# Fitting a nanobody to the strands and charged loop of bL21m

A surface that mixes hydrophobic side chains, exposed backbone and charged residues asks several things of a binder at once. It must cover the greasy groups and find partners for the polar ones that it takes away from water. The site considered here, on the large ribosomal subunit protein bL21m of Saccharomyces cerevisiae, poses this problem to a nanobody. None of these nanobodies has been made or assayed, and both the structures and the effects on binding are predictions.

Target sequence: STKAKTTKTDTTPLKLSNELYAIFKIHNRPYLVTEGDRVILPFKLKQAEVGDILNMTDVTTLGSRNYKLVGHPINTSLYTLKATVVGKTKRAFQTREVTKRRNRRVRHAKSKGDLTILRISELSMN

Starting nanobody: EVQLVESGGRLVRTGGSLRLSCAASGFTSEIHITGWFRQAPGKEREVVAAIDSDGSIIWHADFVKGRFTISRDNAKNTVYLQMNSLKPEDTAVYYCAASSSGRGFRNAAGYSYWGQGTQVTVSS

Numbering runs sequentially along each chain, without an antibody scheme. Target residues are always identified as such, and all others belong to the nanobody. Each mutant is built on the running best and compared with it, and its mutations carry forward only if it takes that place.

## CDR2 and the target's strands

The first mutant carries Gly55→Gln in CDR2, where the glycine backbone hydrogen-bonds to target Thr57. It is predicted to bind more weakly. That bond survives, but Ile57 loses contact with target Ile26, and Gly102 loses its backbone bond to target Gln47. Glycine may allow a loop shape that glutamine strains.

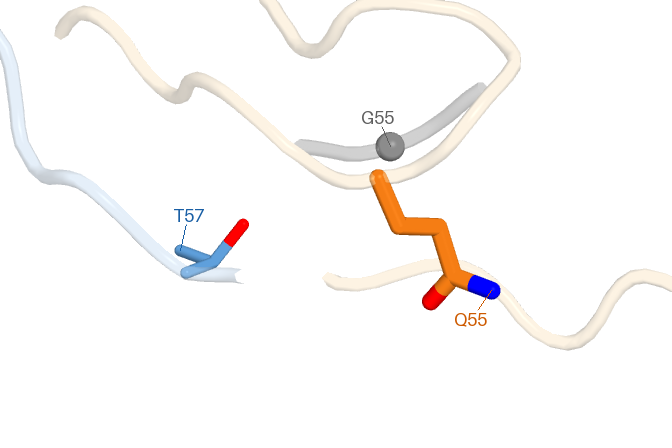
Gly55→Gln beside target Thr57, with the old residue in gray, the new one in orange and the target in blue. Each close-up shows one of several predicted models, with close polar atoms joined by dashes; the text goes by what most predictions agree on, which may be fewer bonds.

Next comes Ile58→Thr in CDR2. The isoleucine pairs its backbone with that of target Asn55 and rests against target Asn55 and Thr57. The mutation is expected to help, and this mutant becomes the running best. Threonine keeps the backbone pairing and gives up the packing, while Ser101 gains a backbone hydrogen bond to target Lys46. A smaller side chain may sit more comfortably on this polar stretch.

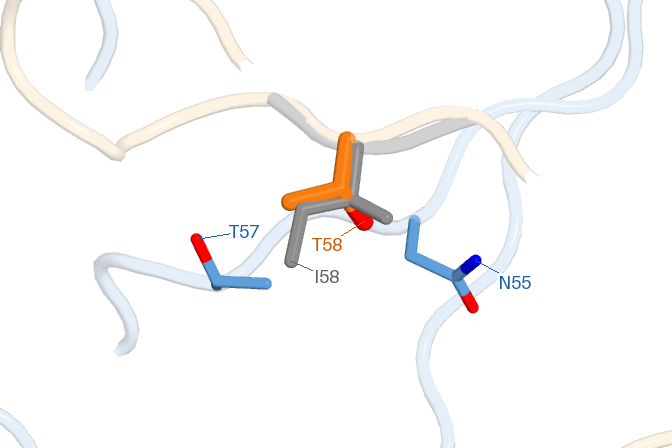
Ile58→Thr with target Asn55 and Thr57.

Ile57→Asn in CDR2 comes with Phe105→Gln in CDR3. Ile57 nestles among target Ile26, Leu45, Leu54 and Met56, while Phe105 lies against target Gln47 and Leu54 and pairs backbones with that glutamine. The mutant is predicted to bind far more weakly, and it cannot be placed reliably on the target. Polar amides are probably poor covers for a hydrophobic patch, though the two mutations cannot be judged separately.

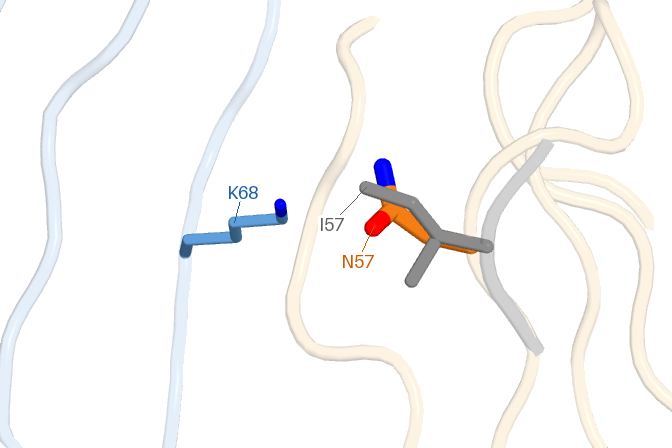
Ile57→Asn with target Lys68, the old binder superimposed on the new pose.

## The rim, from target His27 to Glu49

In CDR3, Arg103→Lys accompanies Gly104→Pro. The arginine only grazes target Lys46, and the glycine makes a backbone hydrogen bond with it. The pair is expected to help slightly, and both mutations join the running best. Lys103 stays peripheral, while proline, which has no backbone NH, trades the glycine's bond for packing against target Glu49. Ile33 in CDR1 leaves target Gln47, and the Ser101 bond disappears. The new packing or a stiffer loop may just outweigh these losses.

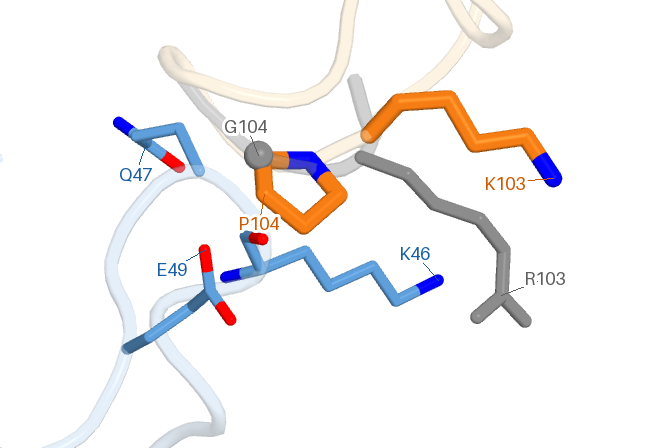
Gly104→Pro and Arg103→Lys with target Lys46, Gln47 and Glu49.

Asp54→Glu in CDR2 is paired with Asn107→Arg in CDR3. The aspartate hardly reaches target His27, and the asparagine has no lasting partner. This mutant is predicted to bind more tightly and takes over as the running best. Glu54 lies against target His27 and hydrogen-bonds to its backbone and side chain, while Arg107 forms a salt bridge with target Glu49. Longer reach and complementary charge could each contribute.

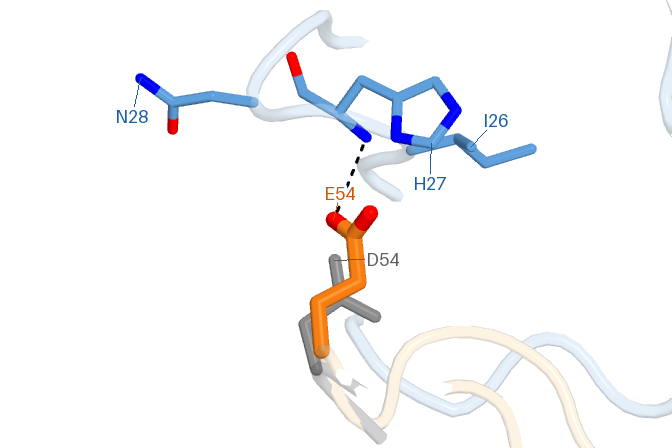
Asp54→Glu with target Ile26, His27 and Asn28.

Thr58→Ser and Pro104→Gln alter the residue paired with target Asn55 and the one resting on target Glu49. Together they are expected to hurt badly. Ser58 keeps the backbone bond, but Gln104 merely brushes target Lys46 and Gln47. Despite some gains elsewhere, Glu54 loses hold of target His27. Removing threonine's branch or proline's ring may loosen the loops.

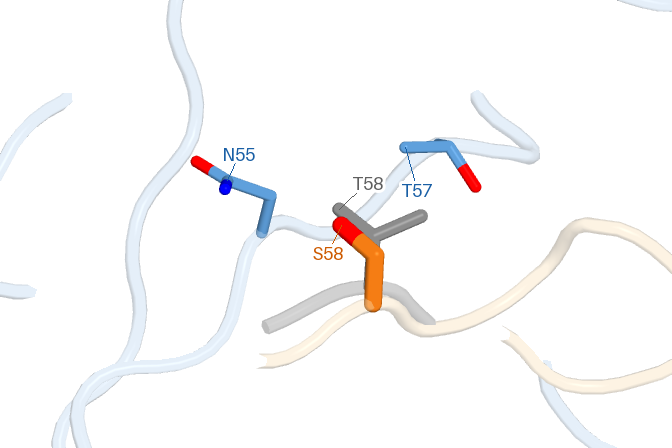
Thr58→Ser with target Asn55 and Thr57.

Pro104→Tyr changes only the residue lying against target Glu49. Predicted binding is about the same, so proline stays. Tyrosine covers target Gln47 and Glu49, the Ser101 bond returns, and His60 hydrogen-bonds to target Asn55. Proline's ring appears dispensable, and added contacts need not bring a gain.

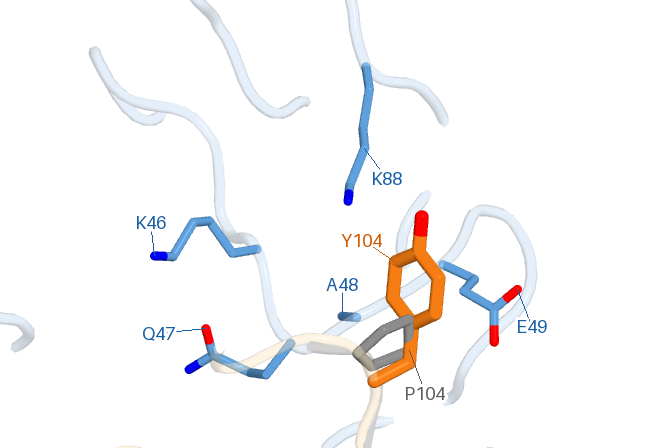
Pro104→Tyr with target Lys46, Gln47, Ala48, Glu49 and Lys88.

Thr58→Arg, at the backbone pairing with target Asn55, comes with Gly102→Asp, at a CDR3 position that skims target Lys46. The mutant is predicted to bind much more weakly. Arg58 keeps the pairing and leans on target Thr57, while Asp102 meets target Lys46 and hydrogen-bonds to target Gln47. However, Glu54 again parts from target His27, perhaps because the long arginine displaces CDR2.

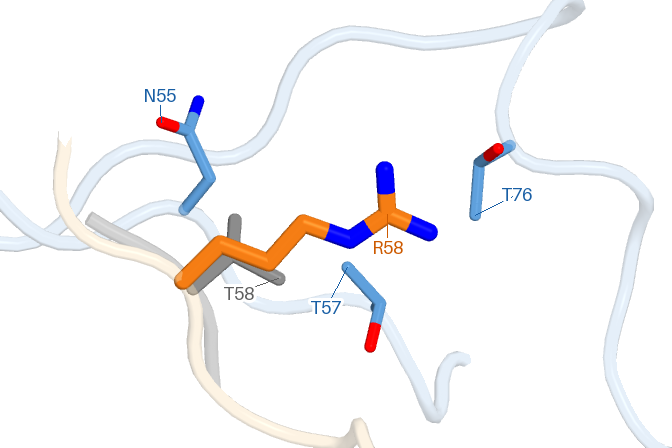
Thr58→Arg with target Asn55, Thr57 and Thr76.

Glu54→Asn and Ile57→Met replace the partner of target His27 and the isoleucine in the hydrophobic patch. Little change in binding is expected. Asn54 scarcely reaches the histidine. Met57 contacts target Ile26, Leu45, Gln47 and Met56 and adds a backbone bond to target Thr57. Methionine seems an adequate hydrophobic substitute, and the histidine contacts are either of modest value or compensated here.

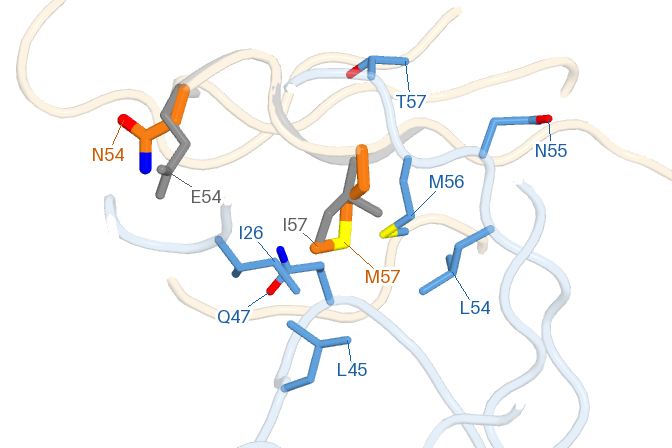
Ile57→Met and Glu54→Asn with target residues including Ile26, Leu45, Gln47, Met56 and Thr57.

## CDR3 along the charged loop

Pro104→His puts a different ring where proline meets target Glu49. It is expected neither to help nor to hurt. Histidine keeps that packing and restores the backbone bond to target Lys46, while Thr58 and His60 gain hydrogen bonds to target Asn55. Proline, tyrosine and histidine may be interchangeable because all rest on the same glutamate.

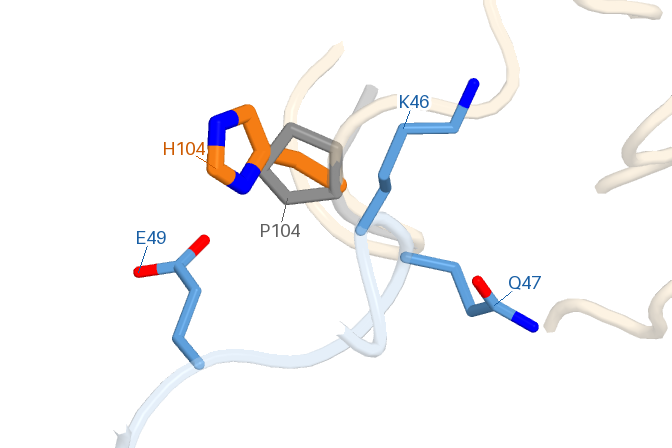
Pro104→His with target Lys46, Gln47 and Glu49.

Gly102→Trp and Ala108→Glu change a residue that grazes target Lys46 and one with no persistent contact. The mutant is predicted to bind about as tightly as the running best. Tryptophan spreads over target Lys46 and Gln47, while Glu108 finds no partner. Covering flexible polar side chains probably earns little.

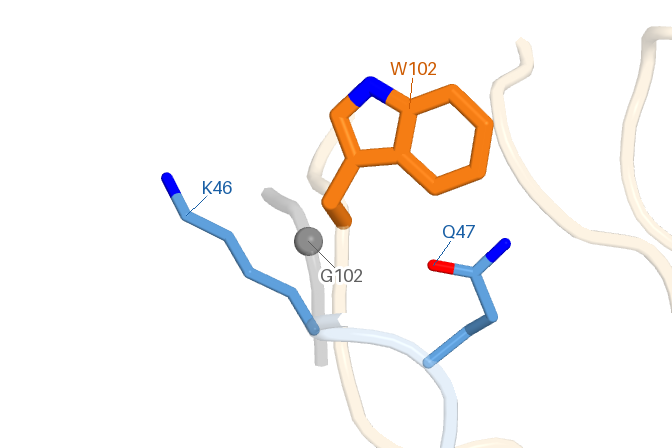
Gly102→Trp with target Lys46 and Gln47.

Gly102→Asp returns, now with Lys103→Arg. Both old residues brush target Lys46, and the lysine also brushes target Gln47. Predicted binding holds steady. Asp102 packs against both target residues and hydrogen-bonds to the glutamine, Arg103 stays marginal, and Ile57 slips from target Ile26 and Leu54. Since Asp102 is tolerated here, Arg58 is the likelier cause of the earlier loss.

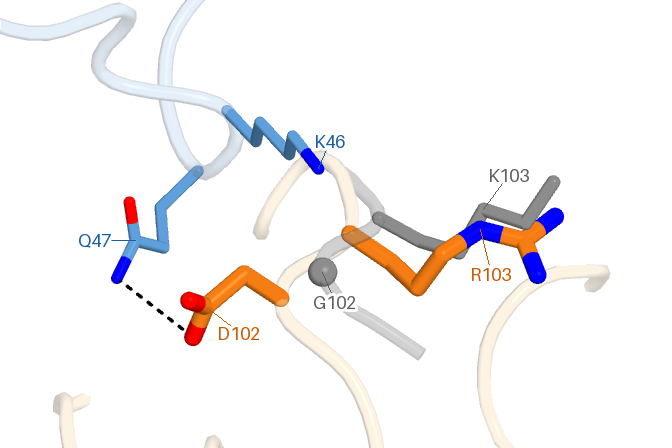
Gly102→Asp and Lys103→Arg with target Lys46 and Gln47.

## Both loops around target Gln47 and Leu54

In CDR2, Asp52→Leu is combined with Trp59→His. The nanobody's Asp52 lightly touches target Gln47, and Trp59 lies across target Asp52 and Leu54. The pair is expected to hurt greatly. Leu52 packs against the glutamine, His59 exchanges the tryptophan's packing for a hydrogen bond to the backbone of target Ile53, and Glu54 loses its bond to the backbone of target His27. The smaller ring may leave hydrophobic surface uncovered, though Leu52 could also be responsible.

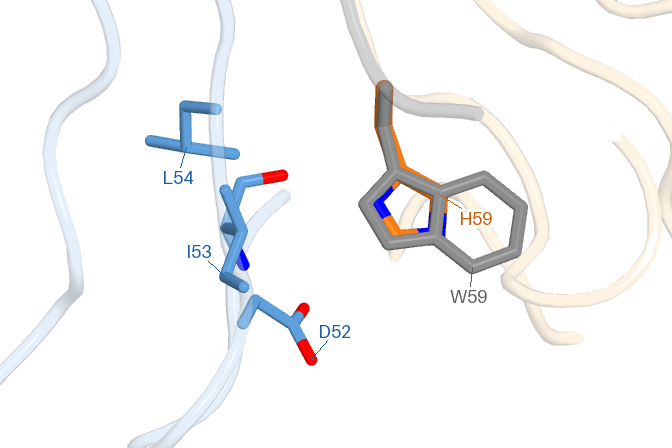
Trp59→His with target Asp52, Ile53 and Leu54.

Thr58→Val swaps a hydroxyl for a methyl on the residue paired with target Asn55. No appreciable change in binding is predicted. Valine retains the pairing and contacts target Asn55 and Thr57, as isoleucine does in the starting design. Threonine's advantage over isoleucine therefore seems to come from its size more than its hydroxyl.

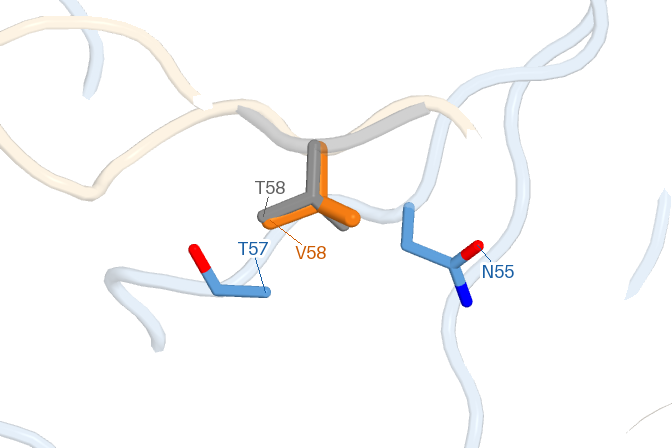
Thr58→Val with target Asn55 and Thr57.

Gly102→Ile adds a branched side chain where glycine skims target Lys46. The expected effect is neutral. Isoleucine rests on target Lys46 and Gln47, again suggesting room at this position but little reward for filling it.

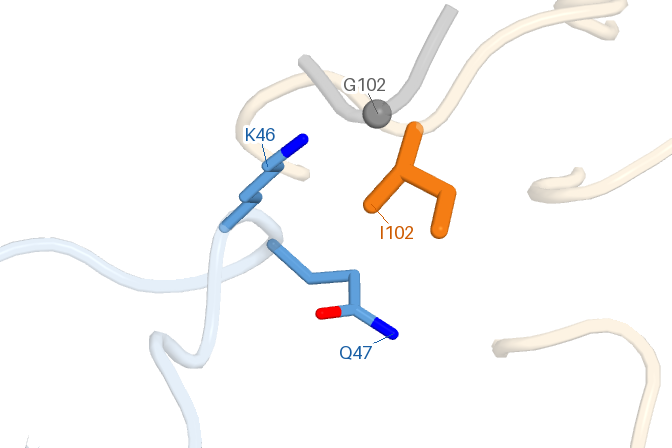
Gly102→Ile with target Lys46 and Gln47.

Lys103→Gln removes a charge at the fringe of target Lys46 and Gln47. This mutant is predicted to bind much as before. Glutamine is just as loosely engaged, so the charge here probably matters little.

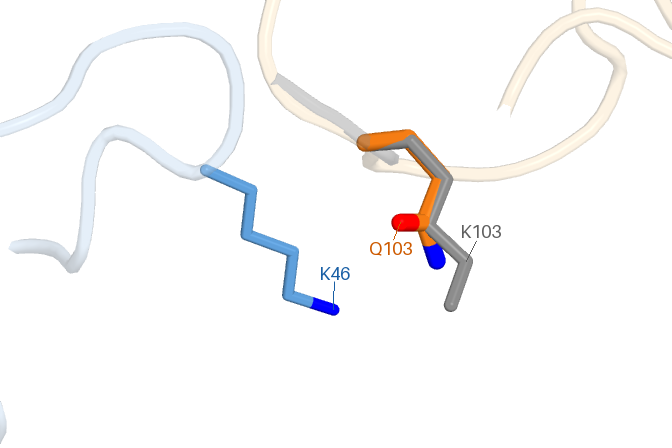
Lys103→Gln with target Lys46.

Trp59→Asp and Phe105→Ser replace the aromatic residues that share target Leu54 and also touch target Asp52 and Gln47, respectively. The mutant is predicted to bind far more weakly, with no dependable bound arrangement. Lost aromatic cover is a likely reason, and an aspartate near target Asp52 could add repulsion.

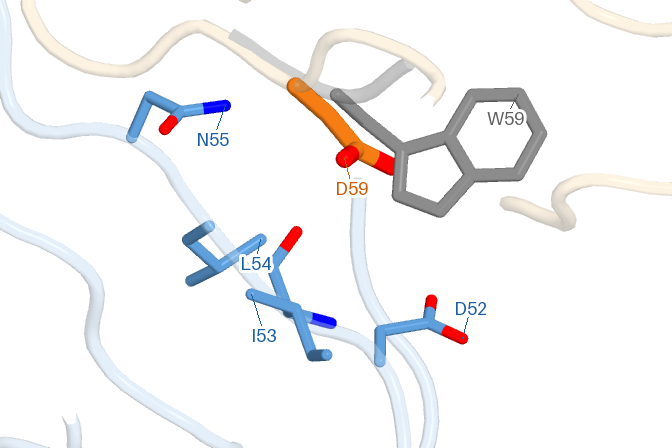
Trp59→Asp with target Asp52, Ile53, Leu54 and Asn55.

The nanobody's Asp52→His changes a residue in only glancing contact with target Gln47. It is expected to hurt severely. Histidine packs against that glutamine and hydrogen-bonds to it, but Glu54 loses its contacts with target His27. Both leucine and histidine at position 52 coincide with a disturbed Glu54, suggesting that the small aspartate supports the shape of CDR2.

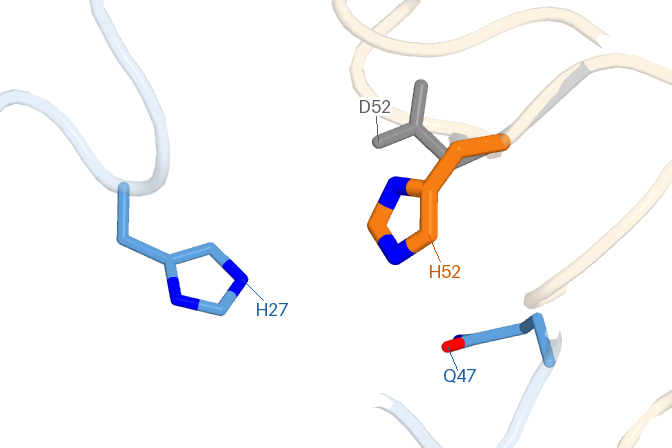
Asp52→His with target His27 and Gln47.

In CDR3, Arg107→Asn comes with Gly110→Asp. The arginine forms a salt bridge with target Glu49, while the glycine has no stable contact. The mutant is predicted to bind more weakly. Neither new residue engages the target, Pro104 and Arg106 also lose target Glu49, and Trp59 leaves target Asp52. Both mutations make the loop less positive, which plausibly suits this acidic region poorly.

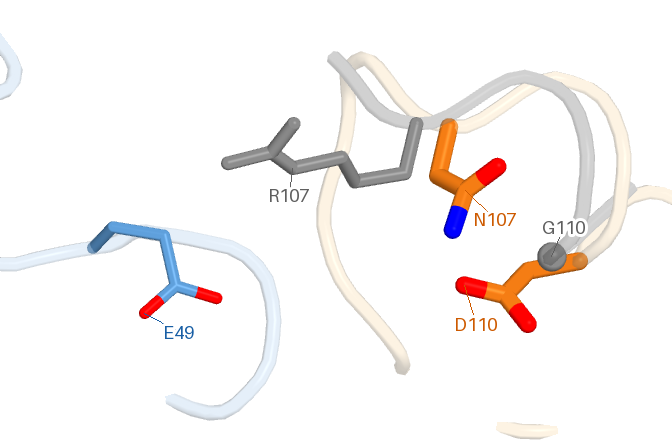
Arg107→Asn and Gly110→Asp with target Glu49.

## The whole interface

The overall best design carries Asp54→Glu, Ile58→Thr, Arg103→Lys, Gly104→Pro and Asn107→Arg. It is predicted to bind far more tightly than the starting nanobody, and its interface is modelled with confidence.

Its sequence: EVQLVESGGRLVRTGGSLRLSCAASGFTSEIHITGWFRQAPGKEREVVAAIDSEGSITWHADFVKGRFTISRDNAKNTVYLQMNSLKPEDTAVYYCAASSSGKPFRRAAGYSYWGQGTQVTVSS

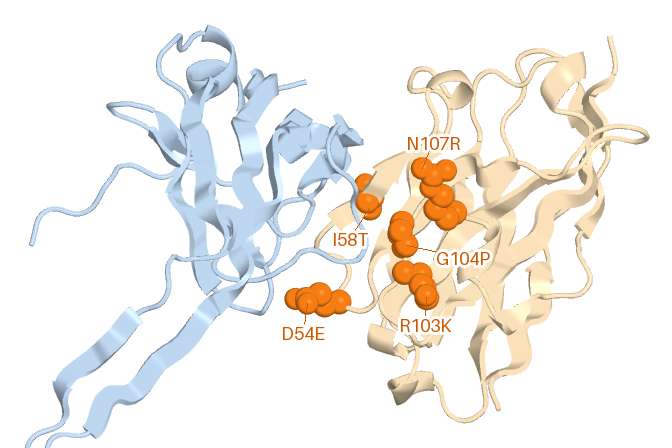
The final complex, with the target in pale blue, the binder in pale orange and side chains that differ from the start as orange spheres.

The predictions favor a binder that covers the patch around target Leu54 with isoleucine or perhaps methionine at 57 and the aromatic rings of Trp59 and Phe105. Beside this core, CDR2 uses its backbone to hydrogen-bond with target Asn55 and Thr57. It fares best with Asp52, Gly55 and a small β-branched residue, threonine or valine, at 58. Glu54 reaches target His27, though that contact may be replaceable.

In CDR3, the predictions favor Arg106 facing target Glu49 and Asp52, with Arg107 and a ring at 104 also engaging that glutamate. Positions 102 and 103 accept varied side chains. The changes to avoid, several of them seen only in pairs, are polar replacements in the hydrophobic core, extra bulk at 52, 55 or 58, and trading away Arg107 while adding negative charge nearby. A new contact at the rim is worth little if the rest of the interface must shift to make it.